# Reading a nanobody interface, one candidate at a time

Target, a CheY-like receiver domain of a response regulator from Microcella: MAAPDRPATVVVADDDDLVRTVLRMALSSMSLTVREAADSRALAAAVDDGAVDLTILDISIPGPGLAANVALVREAAPDARILILSGDTEVPASEAPLIDDFARKPIDLDELRSRVSHLLGTPSASTP

Starting nanobody, the first reference, numbered sequentially along the chain: QVQLQESGGGLVQPGGSLRLSCAASGFTFSDYTMGWFRQAPGKEREFVAASLSRVGMTNYADSVKGRFTISTDNAKNTVYLQMNSLNSGDTAVYYCAAEGPNGPLTLPVEEVDYWGQGTQVTVSS

A model of the two together, with the target as the first chain:
Amino acid sequence: MAAPDRPATVVVADDDDLVRTVLRMALSSMSLTVREAADSRALAAAVDDGAVDLTILDISIPGPGLAANVALVREAAPDARILILSGDTEVPASEAPLIDDFARKPIDLDELRSRVSHLLGTPSASTP
Amino acid sequence: QVQLQESGGGLVQPGGSLRLSCAASGFTFSDYTMGWFRQAPGKEREFVAASLSRVGMTNYADSVKGRFTISTDNAKNTVYLQMNSLNSGDTAVYYCAAEGPNGPLTLPVEEVDYWGQGTQVTVSS
């Protein structure tokens, strides 16, 4: 089928500005457009501002909570993938079918990139 | 006053394991990218592993991936390097490194703010 005609757009939603900076840097080699959100209101704006292919969502971002944030992304960008990053908090069983991937911190830089590539449907970088 | 103090080096047989520790003080530990470098005789200091605990991310050199694990204990301001499946190519002086705040996980050697004094790891057949 037809390939995308633009770089994939990823929303990074986390209230910690260092986290957003590090994630943007980690993704910089992948030819992606990155939007940032520090809270649920900014998340809503970011997913409404044009096509979104992936949201990387911190489970503890300030706002109405995980279930509401996932619903907000699903309503605004129904085709977007959702990756949850969490240190200690597990994804509730009721939310697990509504997300595409969950990764526990600490996450390796190459593992993060691999999960993002997989969720965006991009080919694996190398196969001998 | 920033201090990085390594420990845990020593002599080990091929296939063996060691755990290095680096106790840090004088900065907000979780805001710094903490890491390990190593330097074999006659070679340049090379990156081994890095961790930024505030972000919950790590990075490894290809030569150690799958064998080494970096971790932190924020309560003790300590970064660890668990080294498994050691081989002769791992023989080196290992240095604790810190860059920050907001240091990248790539830990460019020229950007490191603080170095430990090093601990010797020797893998002998």

Nothing here was tested at the bench: the structures are computed, and each effect is called from how a structure prediction model scores the interface.

## Gln52, Ile54, Asp56 and Asn58

What happens with four replacements in the second binding loop, CDR2: glutamine in place of Leu52, isoleucine in place of Arg54, aspartate in place of Gly56 and asparagine in place of Thr58?

Prediction: this candidate is a much poorer predicted binder, so the reference stays. In the reference, Leu52 rests against the target's Leu18, Arg54 forms salt bridges with the target's Asp16 and Asp17, and the backbones of Gly56 and Thr58 hydrogen-bond to the target's backbone at Ile107, with Thr58 also reaching Leu109. The model no longer places the new residues reliably. Losing arginine's positive charge beside two acids probably hurts, but the four effects cannot be separated.

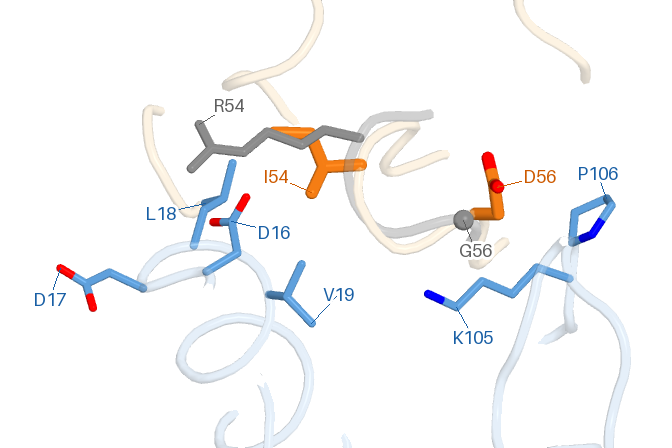
Isoleucine in place of Arg54 and aspartate in place of Gly56, with the old side chains gray, the new ones orange and target residues, including Asp16, Asp17 and Leu18, blue. The close-ups each come from a single predicted structure, whose polar contacts are dashed; the discussion ignores those that don't recur across predictions.

## Pro102 and Lys104

Now the third loop, CDR3: how does the candidate fare with proline in place of Asn102 and lysine in place of Pro104?

Prediction: it is a better predicted binder and becomes the reference. Asn102 lay against the target's Leu18; Pro102 lies against the target's Thr21 instead. Pro104 only grazed the target's Met25, whereas Lys104 makes fuller contact with it. Elsewhere, Leu52 gains the target's Val22 while Tyr60 loses Asp108. The fuller contact at Met25 may help, though neither replacement was tried alone.

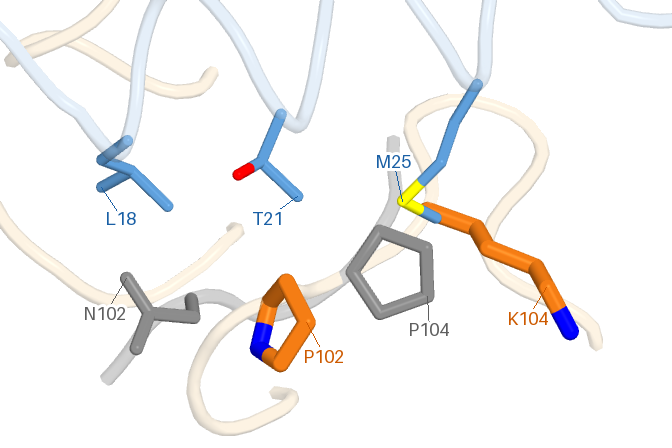
Proline in place of Asn102 and lysine in place of Pro104, near the target's Leu18, Thr21 and Met25.

## Gly31, Ile55, Thr56 and Gly105

What if replacements spread over all three loops: glycine in place of Asp31 in CDR1, isoleucine in place of Val55 and threonine in place of Gly56 in CDR2, and glycine in place of Leu105 in CDR3?

Prediction: the candidate is a much poorer predicted binder and is set aside. Val55 had nestled against the target's Leu18, Val19 and Val22, and Gly56 had its backbone bond to Ile107. Asp31 and Leu105 made only slight contact. None of the replacements is placed with confidence, so the model cannot show which one does the damage.

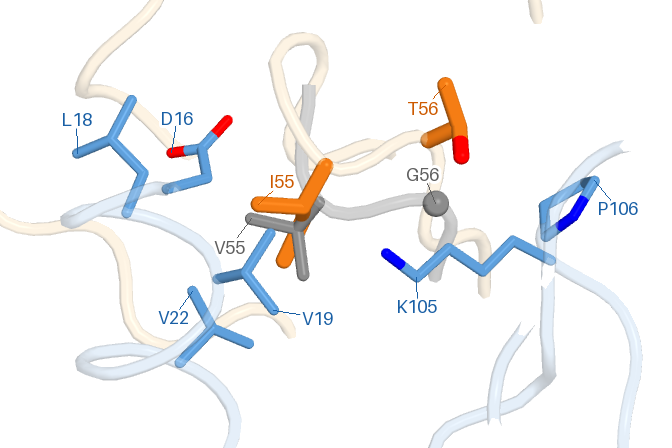
Isoleucine in place of Val55 and threonine in place of Gly56, near the target's Leu18, Val19, Val22 and Lys105.

## Lys54, Asn58, Ile101 and Val106

Can lysine stand in for Arg54, alongside asparagine in place of Thr58 in CDR2, and isoleucine in place of Pro101 and valine in place of Thr106 in CDR3?

Prediction: this is a much poorer predicted binder, and the reference does not change. Lys54 keeps its positive charge and its contact with the target's Leu18, but holds a salt bridge only to Asp16, where Arg54 also paired with Asp17. That lost pairing may contribute. Asn58 keeps both backbone hydrogen bonds, while Ile101 and Val106 lose the light contacts made by the residues they replace. The drop belongs to the group, not to lysine alone.

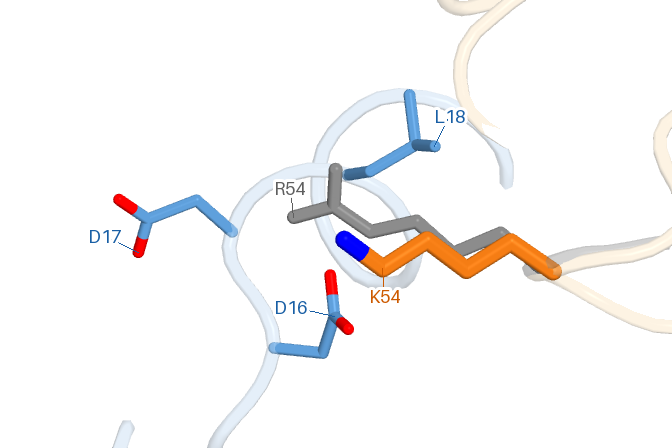
Lysine in place of Arg54, near the target's Asp16, Asp17 and Leu18.

## Tyr54 and Trp56

Could aromatic side chains serve in CDR2, with tyrosine in place of Arg54 and tryptophan in place of Gly56?

Prediction: the candidate is a much poorer predicted binder, so the earlier reference is kept. Arg54's salt bridges to the target's Asp16 and Asp17 are no longer seen, nor is Gly56's backbone bond to Ile107, and neither new residue has a dependable position. Tyrosine carries no positive charge to offer the acids, and tryptophan is far larger than glycine; either change could plausibly be costly.

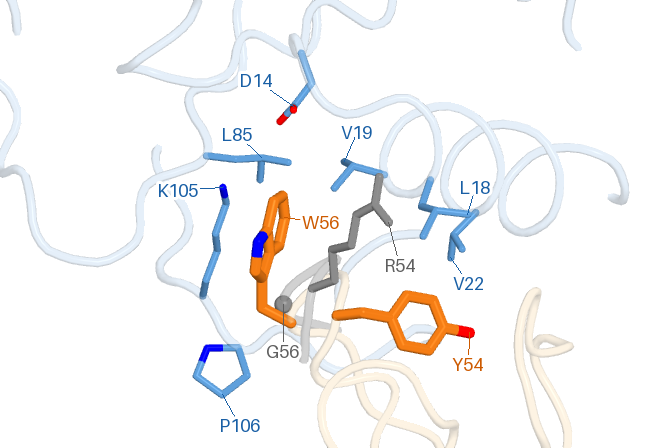
Tyrosine in place of Arg54 and tryptophan in place of Gly56, near the target's Leu18, Val19, Lys105 and Pro106.

## Ile55, Lys56, Pro104 and Asn106

What follows from isoleucine in place of Val55 and lysine in place of Gly56 in CDR2, with proline in place of Lys104 and asparagine in place of Thr106 in CDR3?

Prediction: this makes a poorer predicted binder, and the reference holds. Ile55 touches the same target residues as Val55: Leu18, Val19 and Val22. Lys56 keeps the backbone bond to Ile107 and adds contacts with the target's Lys105 and Pro106. Pro104 still meets Met25. Met57, however, shifts from the target's Leu109 and Leu112 to Val22 and Leu23. The contacts do not clearly explain the decline.

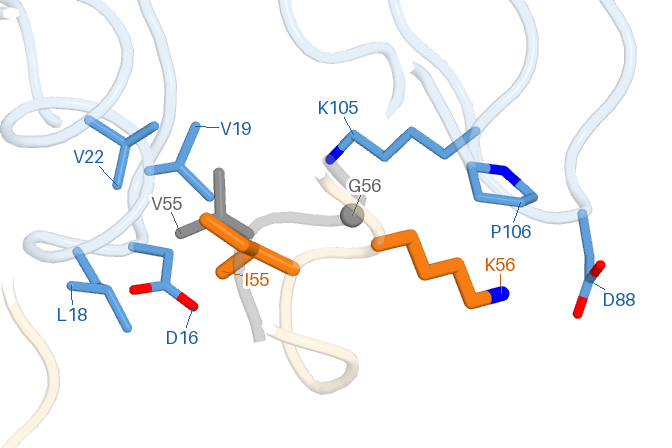
Isoleucine in place of Val55 and lysine in place of Gly56, near the target's Leu18, Val19, Lys105 and Pro106.

## Ile52 and Tyr55

How does CDR2 take isoleucine in place of Leu52 together with tyrosine in place of Val55?

Prediction: the result is a much poorer predicted binder, and it is not carried forward. Leu52 had touched the target's Val22, and Val55 had fitted against Leu18, Val19 and Val22. The model loses confidence in where both replacements sit. Tyrosine is much bulkier than valine, so crowding is a reasonable suspicion, but Ile52 changed at the same time.

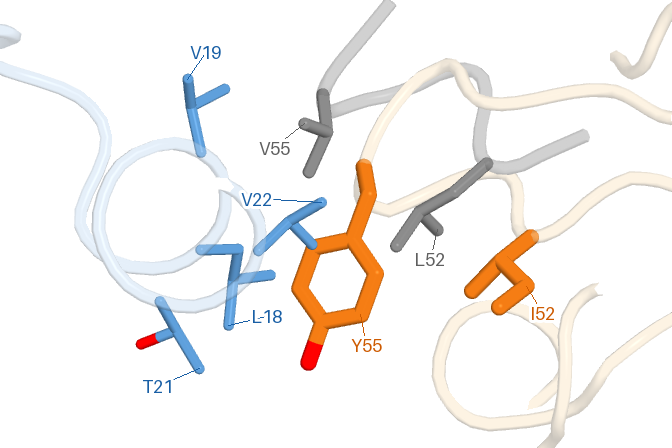
Tyrosine in place of Val55 and isoleucine in place of Leu52, near the target's Leu18, Val19, Thr21 and Val22.

## Ile58 and Phe59

Would more greasy surface at the end of CDR2 help, with isoleucine in place of Thr58 and phenylalanine in place of Asn59?

Prediction: no, it yields a much poorer predicted binder, and the reference remains. Yet Ile58 keeps the backbone bonds to the target's Ile107 and Leu109 and adds contact with Asp108, while Phe59 still meets Leu109, as Asn59 did. Leu105 even gains the target's Met25 and Ala26. These contacts do not account for the large drop.

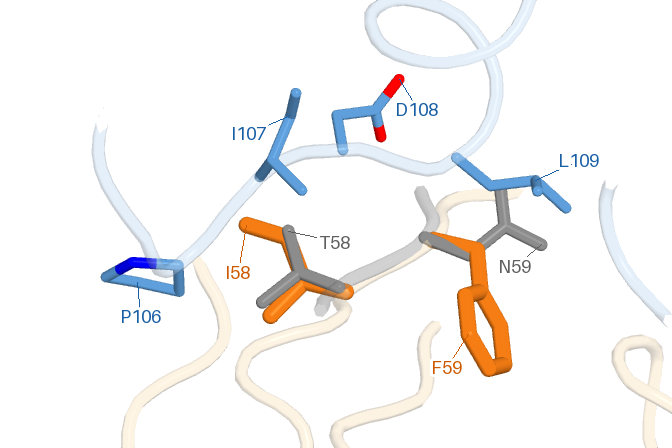
Isoleucine in place of Thr58 and phenylalanine in place of Asn59, near the target's Pro106, Ile107, Asp108 and Leu109.

## Ser52, Asp101, Glu108 and Asp111

What does serine in place of Leu52 in CDR2 do, combined in CDR3 with aspartate in place of Pro101, glutamate in place of Pro108 and aspartate in place of Glu111?

Prediction: the candidate is a better predicted binder and becomes the new reference. Ser52 gives up Leu52's contact with the target's Val22, and none of the three acids touches the target steadily. Neighbors rearrange: Met57 now reaches the target's Val22 and Leu23, and Tyr60 regains Asp108. Any benefit therefore seems indirect, and it cannot be assigned to one replacement.

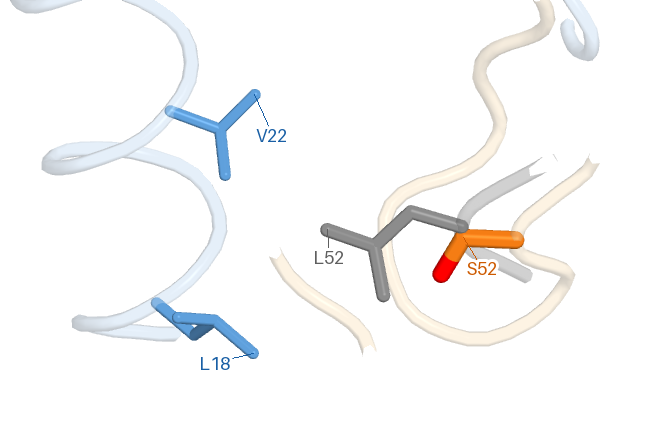
Serine in place of Leu52, near the target's Leu18 and Val22.

## Gln55, Gln57, Leu58 and Trp105

Can polar side chains fill CDR2, with glutamine in place of both Val55 and Met57, while leucine takes the place of Thr58 and tryptophan that of Leu105 in CDR3?

Prediction: this is a much poorer predicted binder; the reference stands. Val55 had met the target's Leu18 and Val19, Met57 its Val22, Leu23 and Leu109, and Leu105 its Leu109. No replacement now has a trustworthy placement. Polar glutamines suit those greasy target residues poorly, which may be part of the reason.

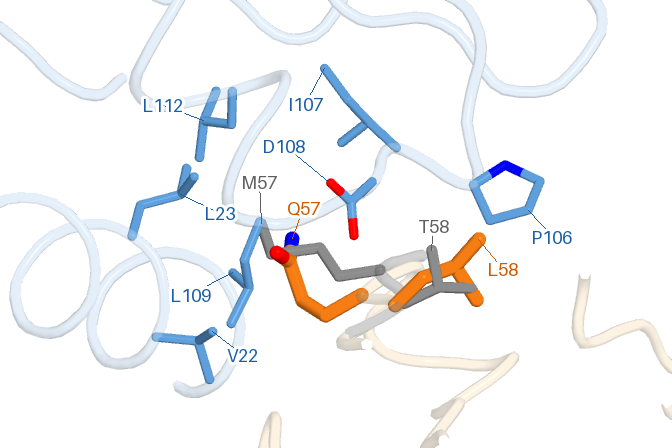
Glutamine in place of Met57 and leucine in place of Thr58, laid onto the earlier design's pose, near the target's Val22, Leu23, Ile107 and Leu109.

## Glu54 and Thr59

What if the charge in CDR2 is reversed, with glutamate in place of Arg54, and threonine also goes in place of Asn59?

Prediction: the candidate is a much poorer predicted binder and is dropped. Arg54 had paired with the target's Asp16 and Asp17; Glu54 instead brings a negative charge close to Asp16. Repulsion is the likely problem, since Thr59 retains Asn59's contact with Leu109, though the two were not tested apart.

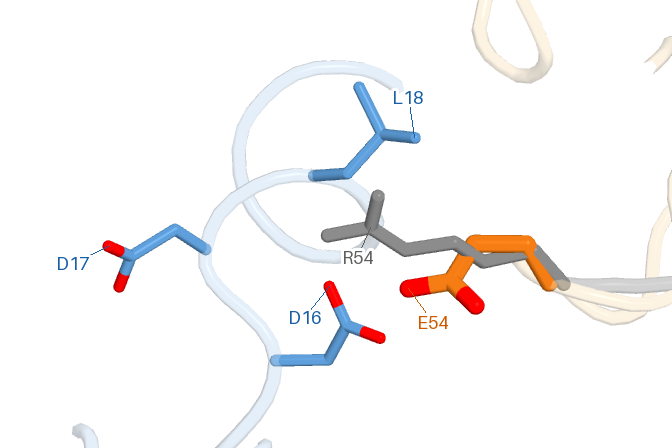
Glutamate in place of Arg54, near the target's Asp16, Asp17 and Leu18.

## Met55 and Ile105

Are other greasy side chains acceptable, with methionine in place of Val55 in CDR2 and isoleucine in place of Leu105 in CDR3?

Prediction: they give a much poorer predicted binder, and the reference is unchanged. Val55's contacts with the target's Leu18 and Val19, and Leu105's with Leu109, give way to uncertain placements. Both replacements are still nonpolar, so greasiness alone does not seem to be enough.

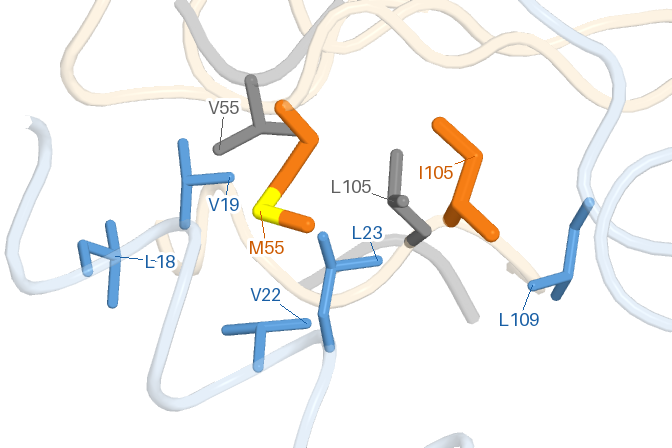
Methionine in place of Val55 and isoleucine in place of Leu105, near the target's Leu18, Val19, Val22 and Leu109.

## Ile54, Tyr55, Lys56 and Val105

How does a broader change perform: isoleucine in place of Arg54, tyrosine in place of Val55 and lysine in place of Gly56 in CDR2, plus valine in place of Leu105 in CDR3?

Prediction: it is a much poorer predicted binder, leaving the reference as it was. Arg54's salt bridges, Val55's contacts with the target's Leu18 and Val19, Gly56's backbone bond and Leu105's contact with Leu109 all give way to unreliable placements. Losing the charge at 54 is one plausible cause among four.

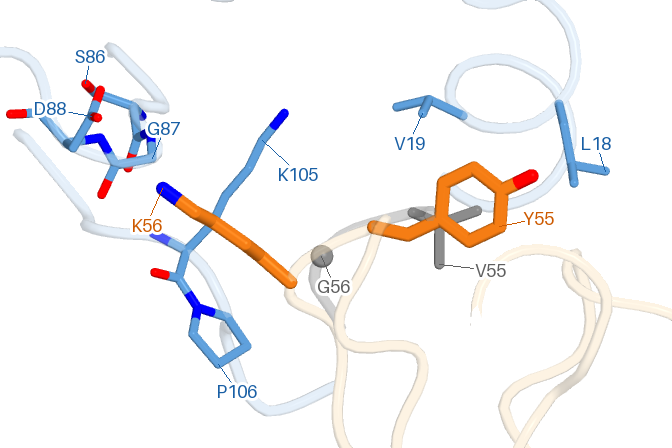
Tyrosine in place of Val55 and lysine in place of Gly56, laid onto the earlier design's pose, near the target's Leu18, Val19, Lys105 and Pro106.

## Leu54 and Ile58

Does CDR2 tolerate leucine in place of Arg54 with isoleucine in place of Thr58?

Prediction: the pair makes a much poorer predicted binder, and the reference survives. Leu54 loses both salt bridges and merely brushes the target's Val19. Ile58 keeps Thr58's contact with Pro106 and its backbone bonds to Ile107 and Leu109. The missing charge at 54 is the clearer suspect, without being isolated.

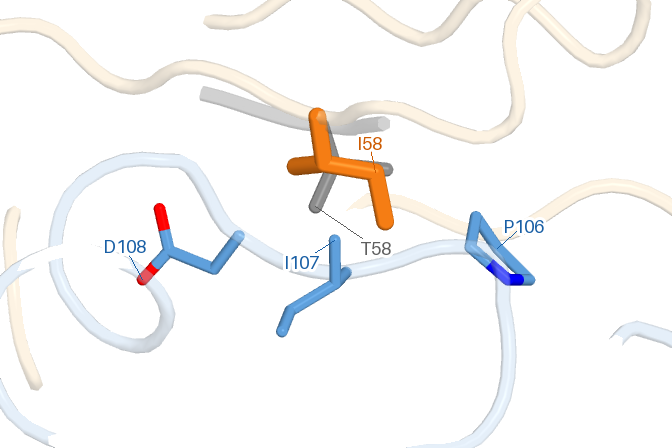
Isoleucine in place of Thr58, near the target's Pro106, Ile107 and Asp108.

## Ser28, Ile29, Val99 and Asp106

What do replacements in CDR1, serine in place of Thr28 and isoleucine in place of Phe29, do alongside valine in place of Glu99 and aspartate in place of Thr106 in CDR3?

Prediction: the candidate is an equally good predicted binder, near enough, so the reference is retained. None of the four residues touches the target steadily before or after, which fits the absence of a clear effect.

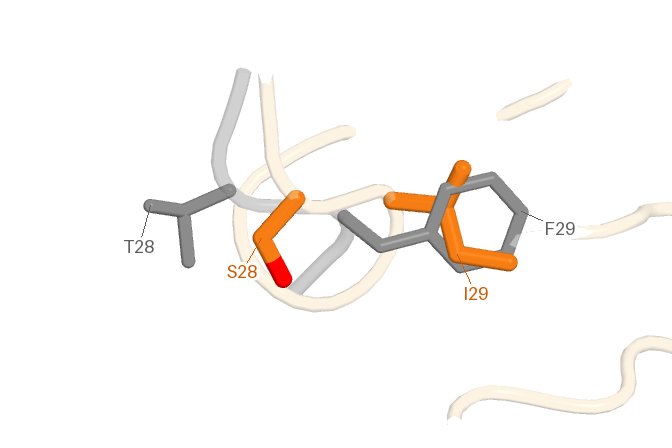
Serine in place of Thr28 and isoleucine in place of Phe29, with no target residue close enough to be drawn.

## Ile102 and Asn103

Finally in CDR3, what comes of isoleucine in place of Pro102 and asparagine in place of Gly103?

Prediction: this is a much poorer predicted binder, and the reference stays. Ile102 still meets the target's Leu18, as Pro102 did, and Asn103 gains Met25. Meanwhile Val55 swaps Leu18 for Val22, and Met57 trades Val22 and Leu23 for Leu112. The larger side chain at 103 may disturb the neighboring fit, but the pair is not separated.

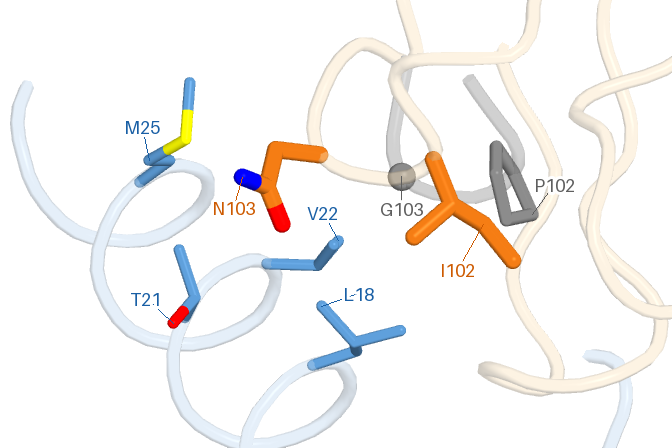
Asparagine in place of Gly103 and isoleucine in place of Pro102, near the target's Leu18, Thr21, Val22 and Met25.

## The final design

The overall best is the reference that gained Ser52, Asp101, Glu108 and Asp111 on top of Pro102 and Lys104. It is a much better predicted binder than the starting nanobody.

Final nanobody: QVQLQESGGGLVQPGGSLRLSCAASGFTFSDYTMGWFRQAPGKEREFVAASSSRVGMTNYADSVKGRFTISTDNAKNTVYLQMNSLNSGDTAVYYCAAEGDPGKLTLEVEDVDYWGQGTQVTVSS

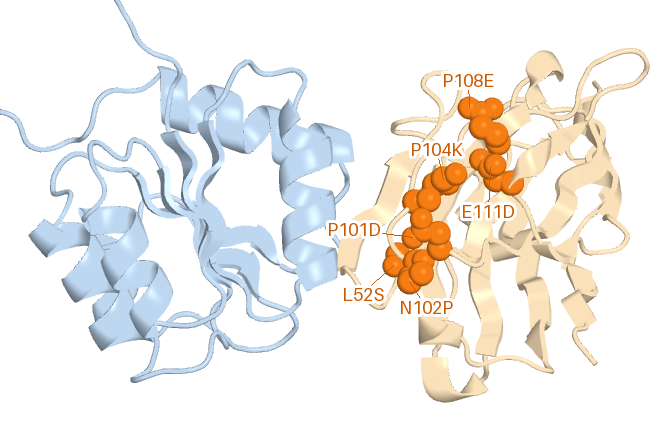
The whole final complex, target pale blue and binder pale orange, with side chains that differ from the start as orange spheres.

## What this target wants from a binder

The predictions favor a CDR2-centered interface. At 54, they favor arginine facing the target's Asp16 and Asp17: lysine, neutral side chains and glutamate all appear in poorer candidates, and an acid there is the plainest thing to avoid. At 55, compact valine suits the greasy patch of Leu18 and Val19; every substitute tried was larger, and none came out ahead. Glycine at 56 and threonine at 58 are also best kept, although preserving their backbone bonds did not by itself rescue a candidate.

Nonpolar Met57 and Leu105 suit the greasy surface around Leu109, and Asn59 also touches it. In the framework, Lys65 pairs with the target's Asp110, a sensible use of positive charge that no candidate tested. Proline at 102 is favored over isoleucine, and Leu52 proved dispensable in the company of other changes. Positions away from the target look more forgiving. Most replacements came in groups, so these are leanings, not isolated effects.